The starting design is a 115-residue nanobody set against a CD3324 family protein from an uncultured Acetatifactor sp.

Target: MPGGNGRKHKNAQDILPDRLLRELQRYVSGETLYIPSAEPKKPWGETSGARAYYKKRNAEIRESHQAGADAESLTELYHLSLDSIRKILR

Starting nanobody: QVQLQESGGGLVQAGGSLRLSCAVSGISVSTVNMYWYRQAPGKQRELVAIILRDGDTPYADSAKGRFTISRDNTKNTVYLQMDNLKPEDTAVYYCNAYHEGIAYWGQGTQVTVSS

Residues are numbered sequentially along each chain, not by an antibody scheme. The nanobody lies across a mostly helical patch of the target. Its CDR1 residues Asn33 and Tyr35 hydrogen-bond to target Glu60 and Ser64, respectively. In CDR2, Arg53 and Asp54 form salt bridges, while Ile50 and Pro58 rest on target Leu77. CDR3 covers target Ala67, and several framework residues add contacts.

All structures and binding changes here are computed, with none confirmed by measurement. Each trial alters the working design, the best so far, and its mutations are dropped unless described as kept.

What does A103S do in CDR3?

Prediction: Binding is improved. Ala103 only grazes target Ala67, whereas serine hydrogen-bonds to its backbone. A small hydroxyl seems to suit this spot, although binder Tyr37 stops packing on target Gly68. A103S is kept.

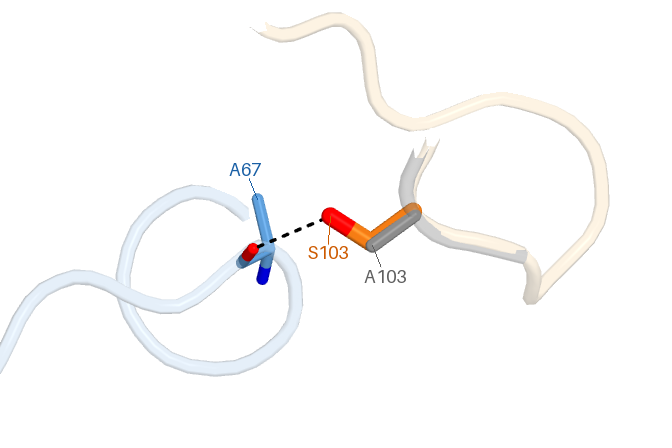
A103S near target Ala67, with the old binder overlaid on the new pose; close-ups show old side chains gray, new ones orange and target residues blue. Throughout, dashed lines are the polar contacts of just the one model drawn; a bond that most other predictions lack is treated as absent in the text.

How does the design respond to D56Q in CDR2 with Y98G in CDR3?

Prediction: Computed binding goes down sharply, and no reliable pose emerges. Asp56 has no stable contact, but Tyr98 lies against target Glu63, Gln66 and Ala67. Removing that ring is the likelier cause, though the mutations are not separated.

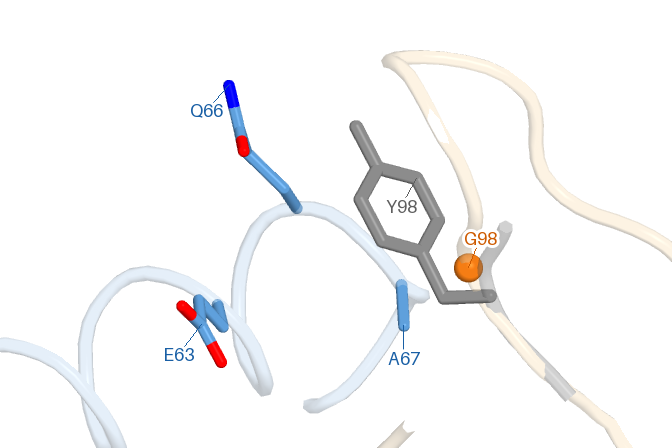
Y98G beside target Glu63, Gln66 and Ala67.

What follows from N33H and Y35I, both in CDR1?

Prediction: A large loss, with the nanobody's placement uncertain. Asn33 hydrogen-bonds to target Glu60, while Tyr35 bonds to target Ser64 and packs on it and Ala67. Isoleucine lacks tyrosine's reach and hydroxyl, but histidine may contribute to the loss too.

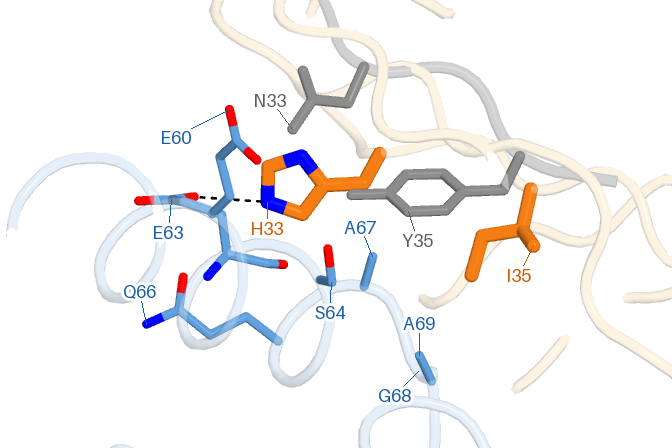
N33H and Y35I near target Glu60, Ser64 and Ala67.

What happens with S103W in CDR3?

Prediction: Affinity decreases steeply, leaving no dependable pose. Tryptophan removes the hydroxyl that bonds to the backbone of target Ala67, and its double ring is probably too bulky here.

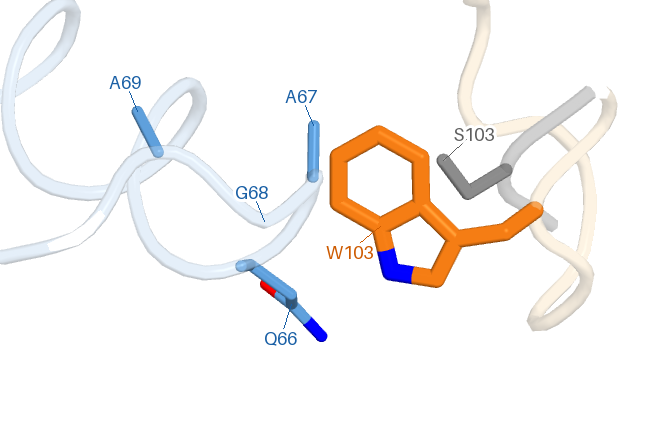
S103W beside target Gln66, Ala67 and Gly68.

How does G55W in CDR2 fare?

Prediction: Binding is greatly reduced, and the complex cannot be modelled with confidence. Gly55 makes no lasting target contact, so contacts do not explain this. The loop may need glycine's backbone freedom.

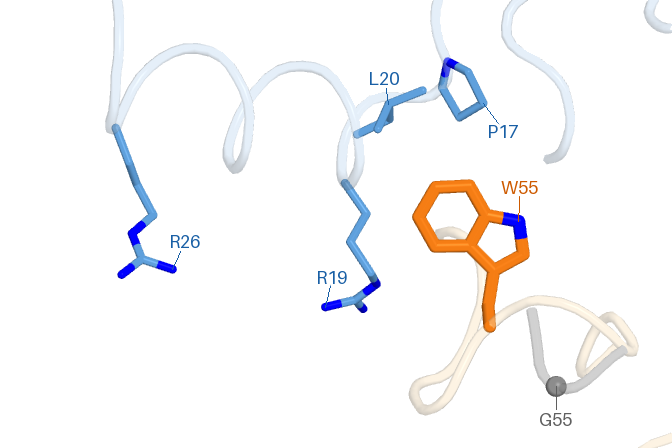
G55W with target Pro17, Arg19, Leu20 and Arg26.

What comes of Y35R in CDR1 together with D56Y in CDR2?

Prediction: The pair is expected to weaken binding severely, with no clear pose. Arginine replaces the ring lying on target Ser64 and Ala67 with a flexible, charged chain, plausibly a poor match for these small, neutral residues. Asp56 has no regular contact to lose, but added bulk there could also matter.

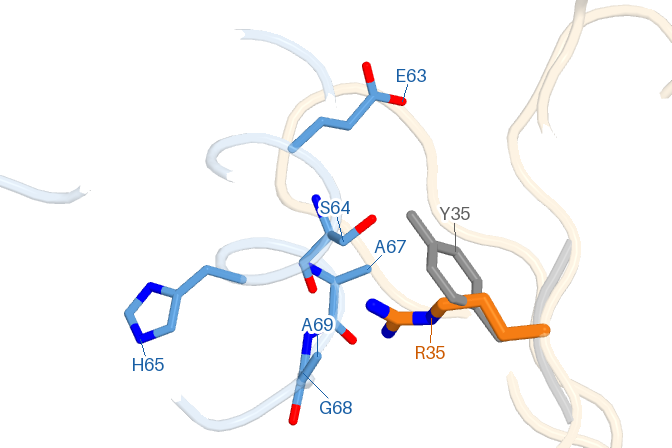
Y35R, overlaid on the earlier pose, near target Ser64 and Ala67.

What is the effect of R53S and Y59H in CDR2?

Prediction: Computed binding falls a long way, and the pose is unresolved. Serine cannot maintain Arg53's salt bridge with target Glu63. Tyr59 only brushes target Glu76 and Leu77, so the missing charge is the more obvious suspect, though neither mutation is tried alone.

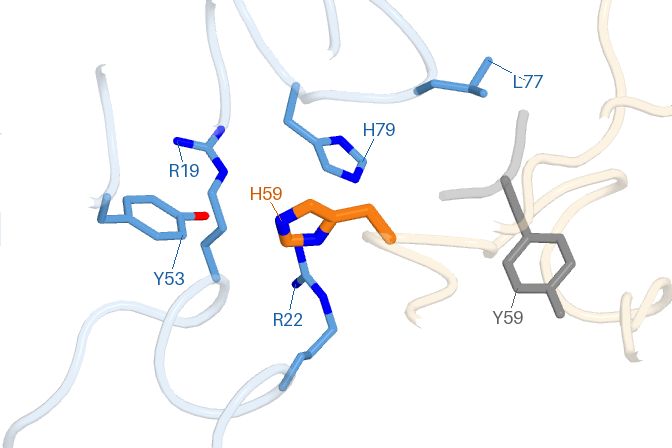
Y59H, overlaid on the earlier pose, near target Leu77 and His79.

What do L52N and P58R do in CDR2?

Prediction: Affinity increases. Leu52 simply packs on target Glu60, while asparagine also hydrogen-bonds to it. Arg58 retains proline's packing on target Leu77 and Tyr78 and adds a salt bridge to Glu60. Elsewhere, binder Ile50 gains packing on target Tyr78, and binder Ser103 on target Ala67.

Supplying the acidic Glu60 with polar partners probably helps, though the credit cannot be divided. Both mutations are kept.

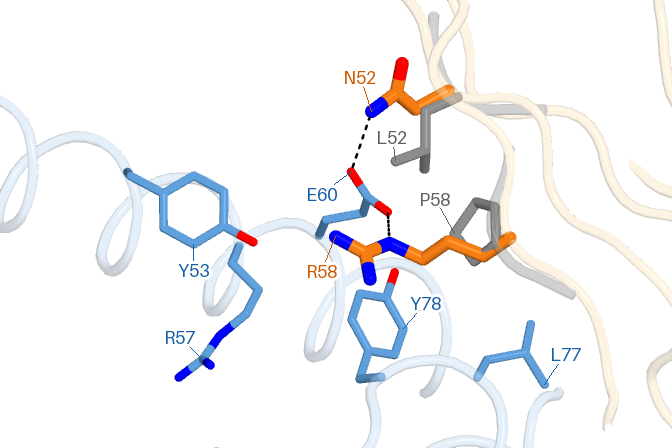
L52N and P58R with target Glu60, Leu77 and Tyr78.

How does N33Y in CDR1 combine with D56E in CDR2?

Prediction: Binding is reduced. Asn33 now scarcely reaches target Glu60 and Glu63, and tyrosine packs on both. Glu56 forms a salt bridge with target Lys56 that aspartate lacks, while binder Asn52 loses its packing on Glu60. The new ring may crowd that acidic patch, but the contacts do not clearly explain the loss.

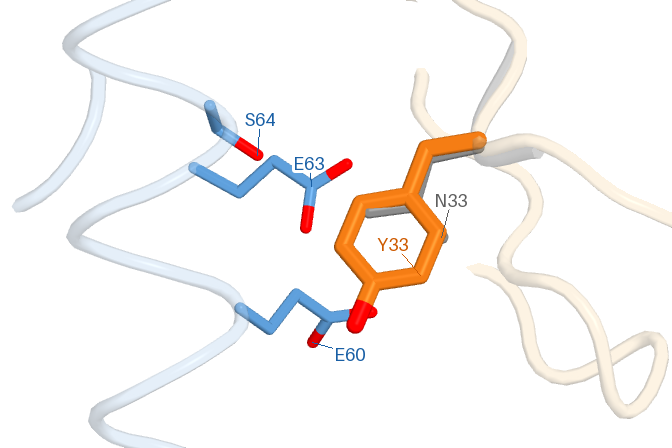
N33Y beside target Glu60, Glu63 and Ser64.

What results from N96L and S103Y in CDR3?

Prediction: A large loss. Leu96, like Asn96 at this stage, hardly contacts target Ala67. Tyr103 trades serine's bond to Ala67 for bonds to target Gln66 and the Glu63 backbone, and packs on all three.

Binder Asn33 and Tyr35 gain bonds to Glu63, but Tyr35 loses its bond to target Ser64 and its packing on Ala67. Binder Tyr37 switches from the backbone of target Ala69 to that of Ser64. This suggests a shifted, poorer fit, for which either mutation could be responsible.

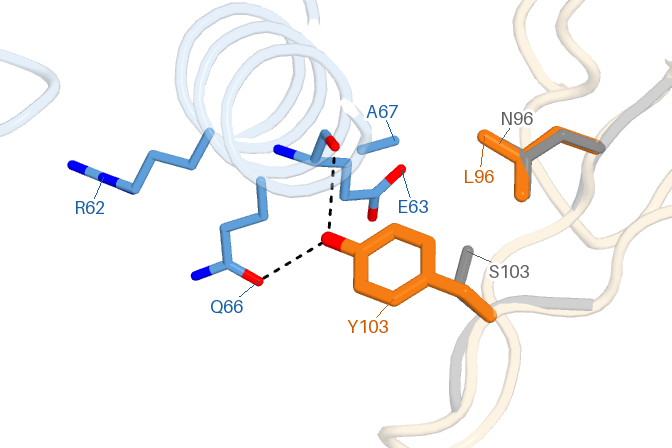
N96L and S103Y near target Glu63, Gln66 and Ala67, with the old binder overlaid on the new pose.

What does R58F do in CDR2?

Prediction: Computed binding drops sharply, with no trustworthy pose. Phenylalanine might pack on target Leu77 and Tyr78, but cannot replace arginine's salt bridge to Glu60. Since uncharged proline supports a pose earlier, the ring's shape probably matters as well as the lost charge.

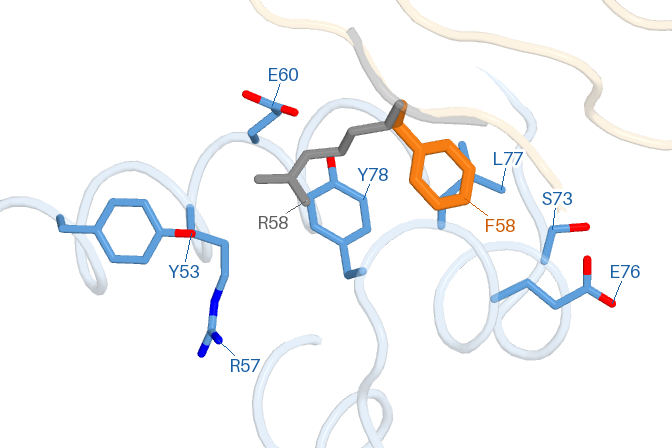
R58F, overlaid on the earlier pose, near target Glu60, Leu77 and Tyr78.

How does N96I in CDR3 turn out?

Prediction: Affinity decreases greatly, and no convincing placement is found. Asn96 makes only marginal contact with target Ala67, which does not account for so large an effect. A branched, nonpolar side chain may disturb the base of CDR3, which would also fit the trial containing N96L.

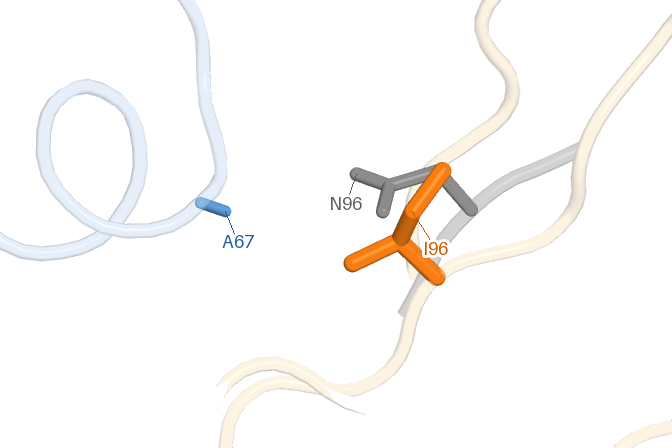
N96I beside target Ala67.

What happens with S103I in CDR3?

Prediction: Binding is essentially unchanged. Isoleucine still packs on target Ala67 but gives up serine's hydrogen bond to its backbone. Binder Asn96 bonds to that backbone instead, perhaps compensating. Ser103 stays.

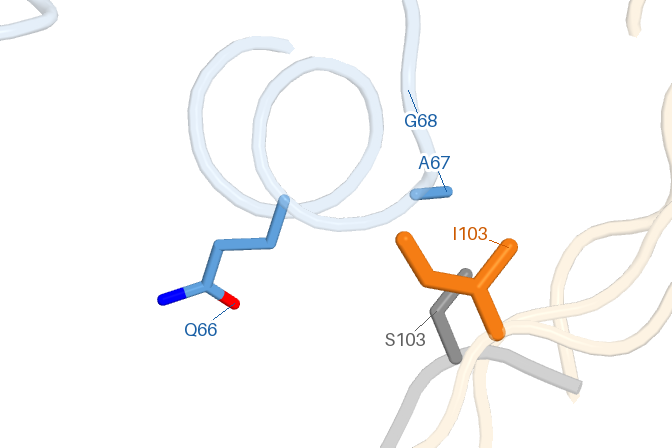
S103I near target Gln66, Ala67 and Gly68.

What is the effect of Y98N in CDR3?

Prediction: It is expected to weaken binding markedly, and the pose becomes uncertain. Asparagine is polar but probably too small to replace tyrosine's broad contact with target Glu63, Gln66 and Ala67. This single mutation supports the earlier suspicion about Y98G.

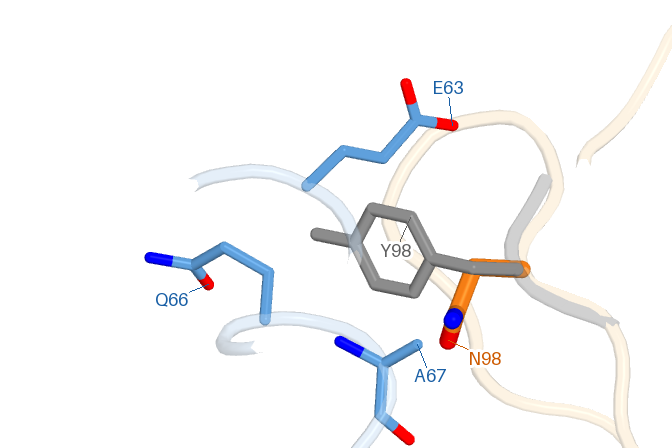
Y98N, overlaid on the earlier pose, beside target Glu63, Gln66 and Ala67.

What follows from Y98S with S103K in CDR3?

Prediction: Computed binding goes far down, without a reliable pose. Serine removes the ring covering target Glu63, Gln66 and Ala67, while lysine puts a long, charged chain where Ser103 fits against Ala67. Shrinking position 98 may be enough, so lysine's own effect is unknown.

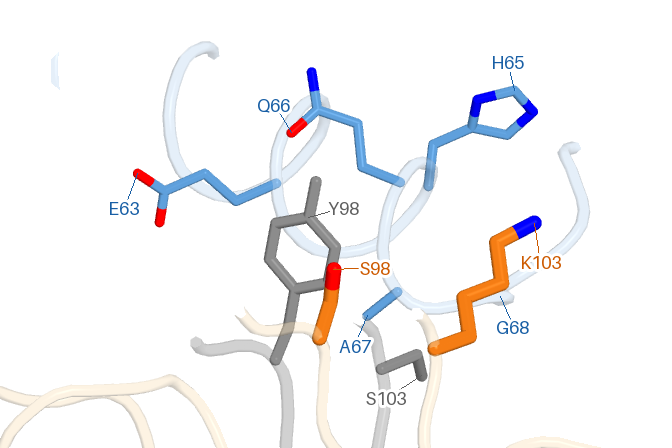
Y98S and S103K near target Glu63, Gln66 and Ala67.

How does D54S in CDR2 fare?

Prediction: Affinity holds about level. Asp54 forms a salt bridge with target Lys56, which serine barely reaches. That bridge apparently contributes little, as is common for charge pairs exposed to water. Asp54 stays.

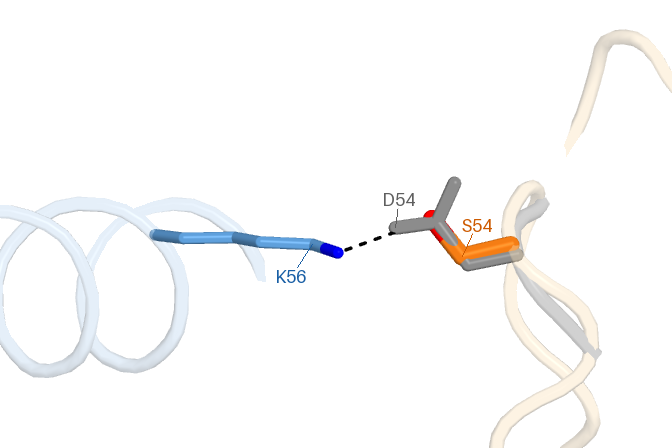
D54S beside target Lys56.

What comes of Y35L in CDR1 and I50R in CDR2?

Prediction: A severe loss, with no well-defined pose. Leucine cannot reproduce Tyr35's hydrogen bond to target Ser64, and arginine brings a charge where Ile50 packs on target Leu77 and Tyr78. Either could be costly.

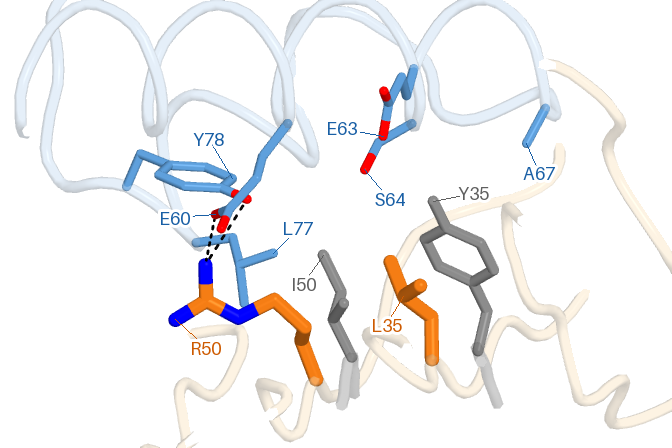
Y35L and I50R near target Ser64, Leu77 and Tyr78.

What does N52Y do in CDR2?

Prediction: It is expected to strengthen binding. Asn52 packs on and hydrogen-bonds to target Glu60. Tyrosine retains the packing, bonds to the Glu60 backbone, and adds bonds to target Ser64 and Tyr78. Its reach, linking separate stretches of the target, probably explains the gain.

Binder Asn33 also gains a bond to target Glu63, while binder Asp54 and Asp56 now sit near the like-charged Glu60. Binder Tyr37 loses its bond to target Ala69, and binder Ile50 and Tyr98 stop packing on target Tyr78 and Glu63, respectively. N52Y is kept.

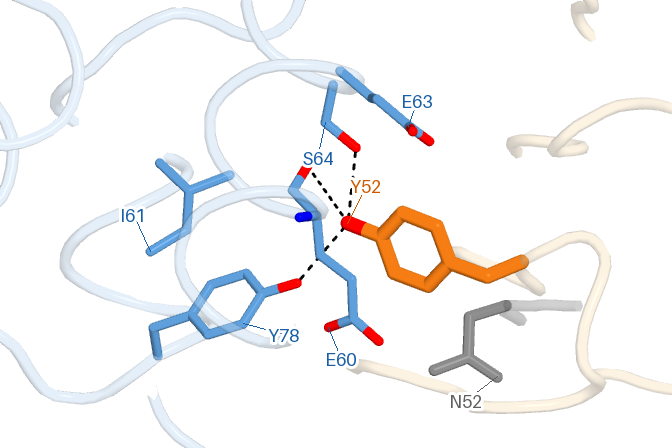
N52Y among target Glu60, Ser64 and Tyr78.

The best design overall carries A103S, P58R and Tyr52, reached through L52N and then N52Y. Its interface is modelled with confidence, and its predicted binding is far better than that of the start.

Final nanobody: QVQLQESGGGLVQAGGSLRLSCAVSGISVSTVNMYWYRQAPGKQRELVAIIYRDGDTRYADSAKGRFTISRDNTKNTVYLQMDNLKPEDTAVYYCNAYHEGISYWGQGTQVTVSS

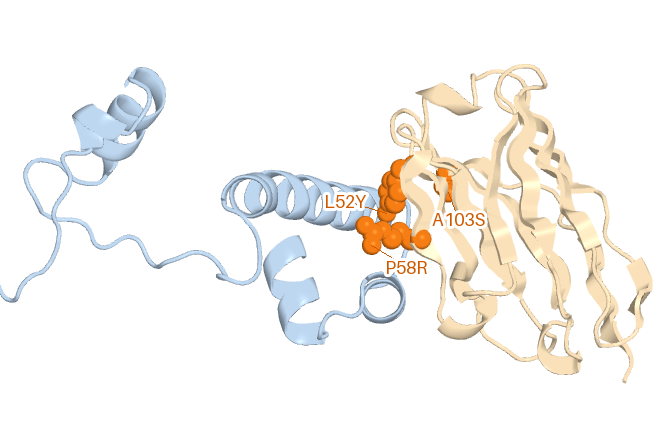
The final complex, with the target pale blue, the binder pale orange and side chains that differ from the start as orange spheres.

For this target, the predictions favor tyrosines at three binder positions: 52, linking target Glu60, Ser64 and Tyr78; 35, on target Ser64 and Ala67; and 98, on target Gln66 and Ala67. They also favor arginines at 58 and 53, facing target Glu60 and Glu63, and nonpolar packing from binder Leu47 and Ile50 on target Leu77. The support for binder Tyr35, Ile50 and Arg53 comes from paired mutations, and Leu47 is never varied.

Binder position 103 suits serine or isoleucine, and 54 accepts aspartate or serine. The predictions argue against shrinking Tyr98, placing large rings at 55, 58 or 103, or replacing Asn96 with a branched, nonpolar residue. Extra contacts alone do not ensure a predicted gain, and they appear most useful when Tyr35 stays seated on the target.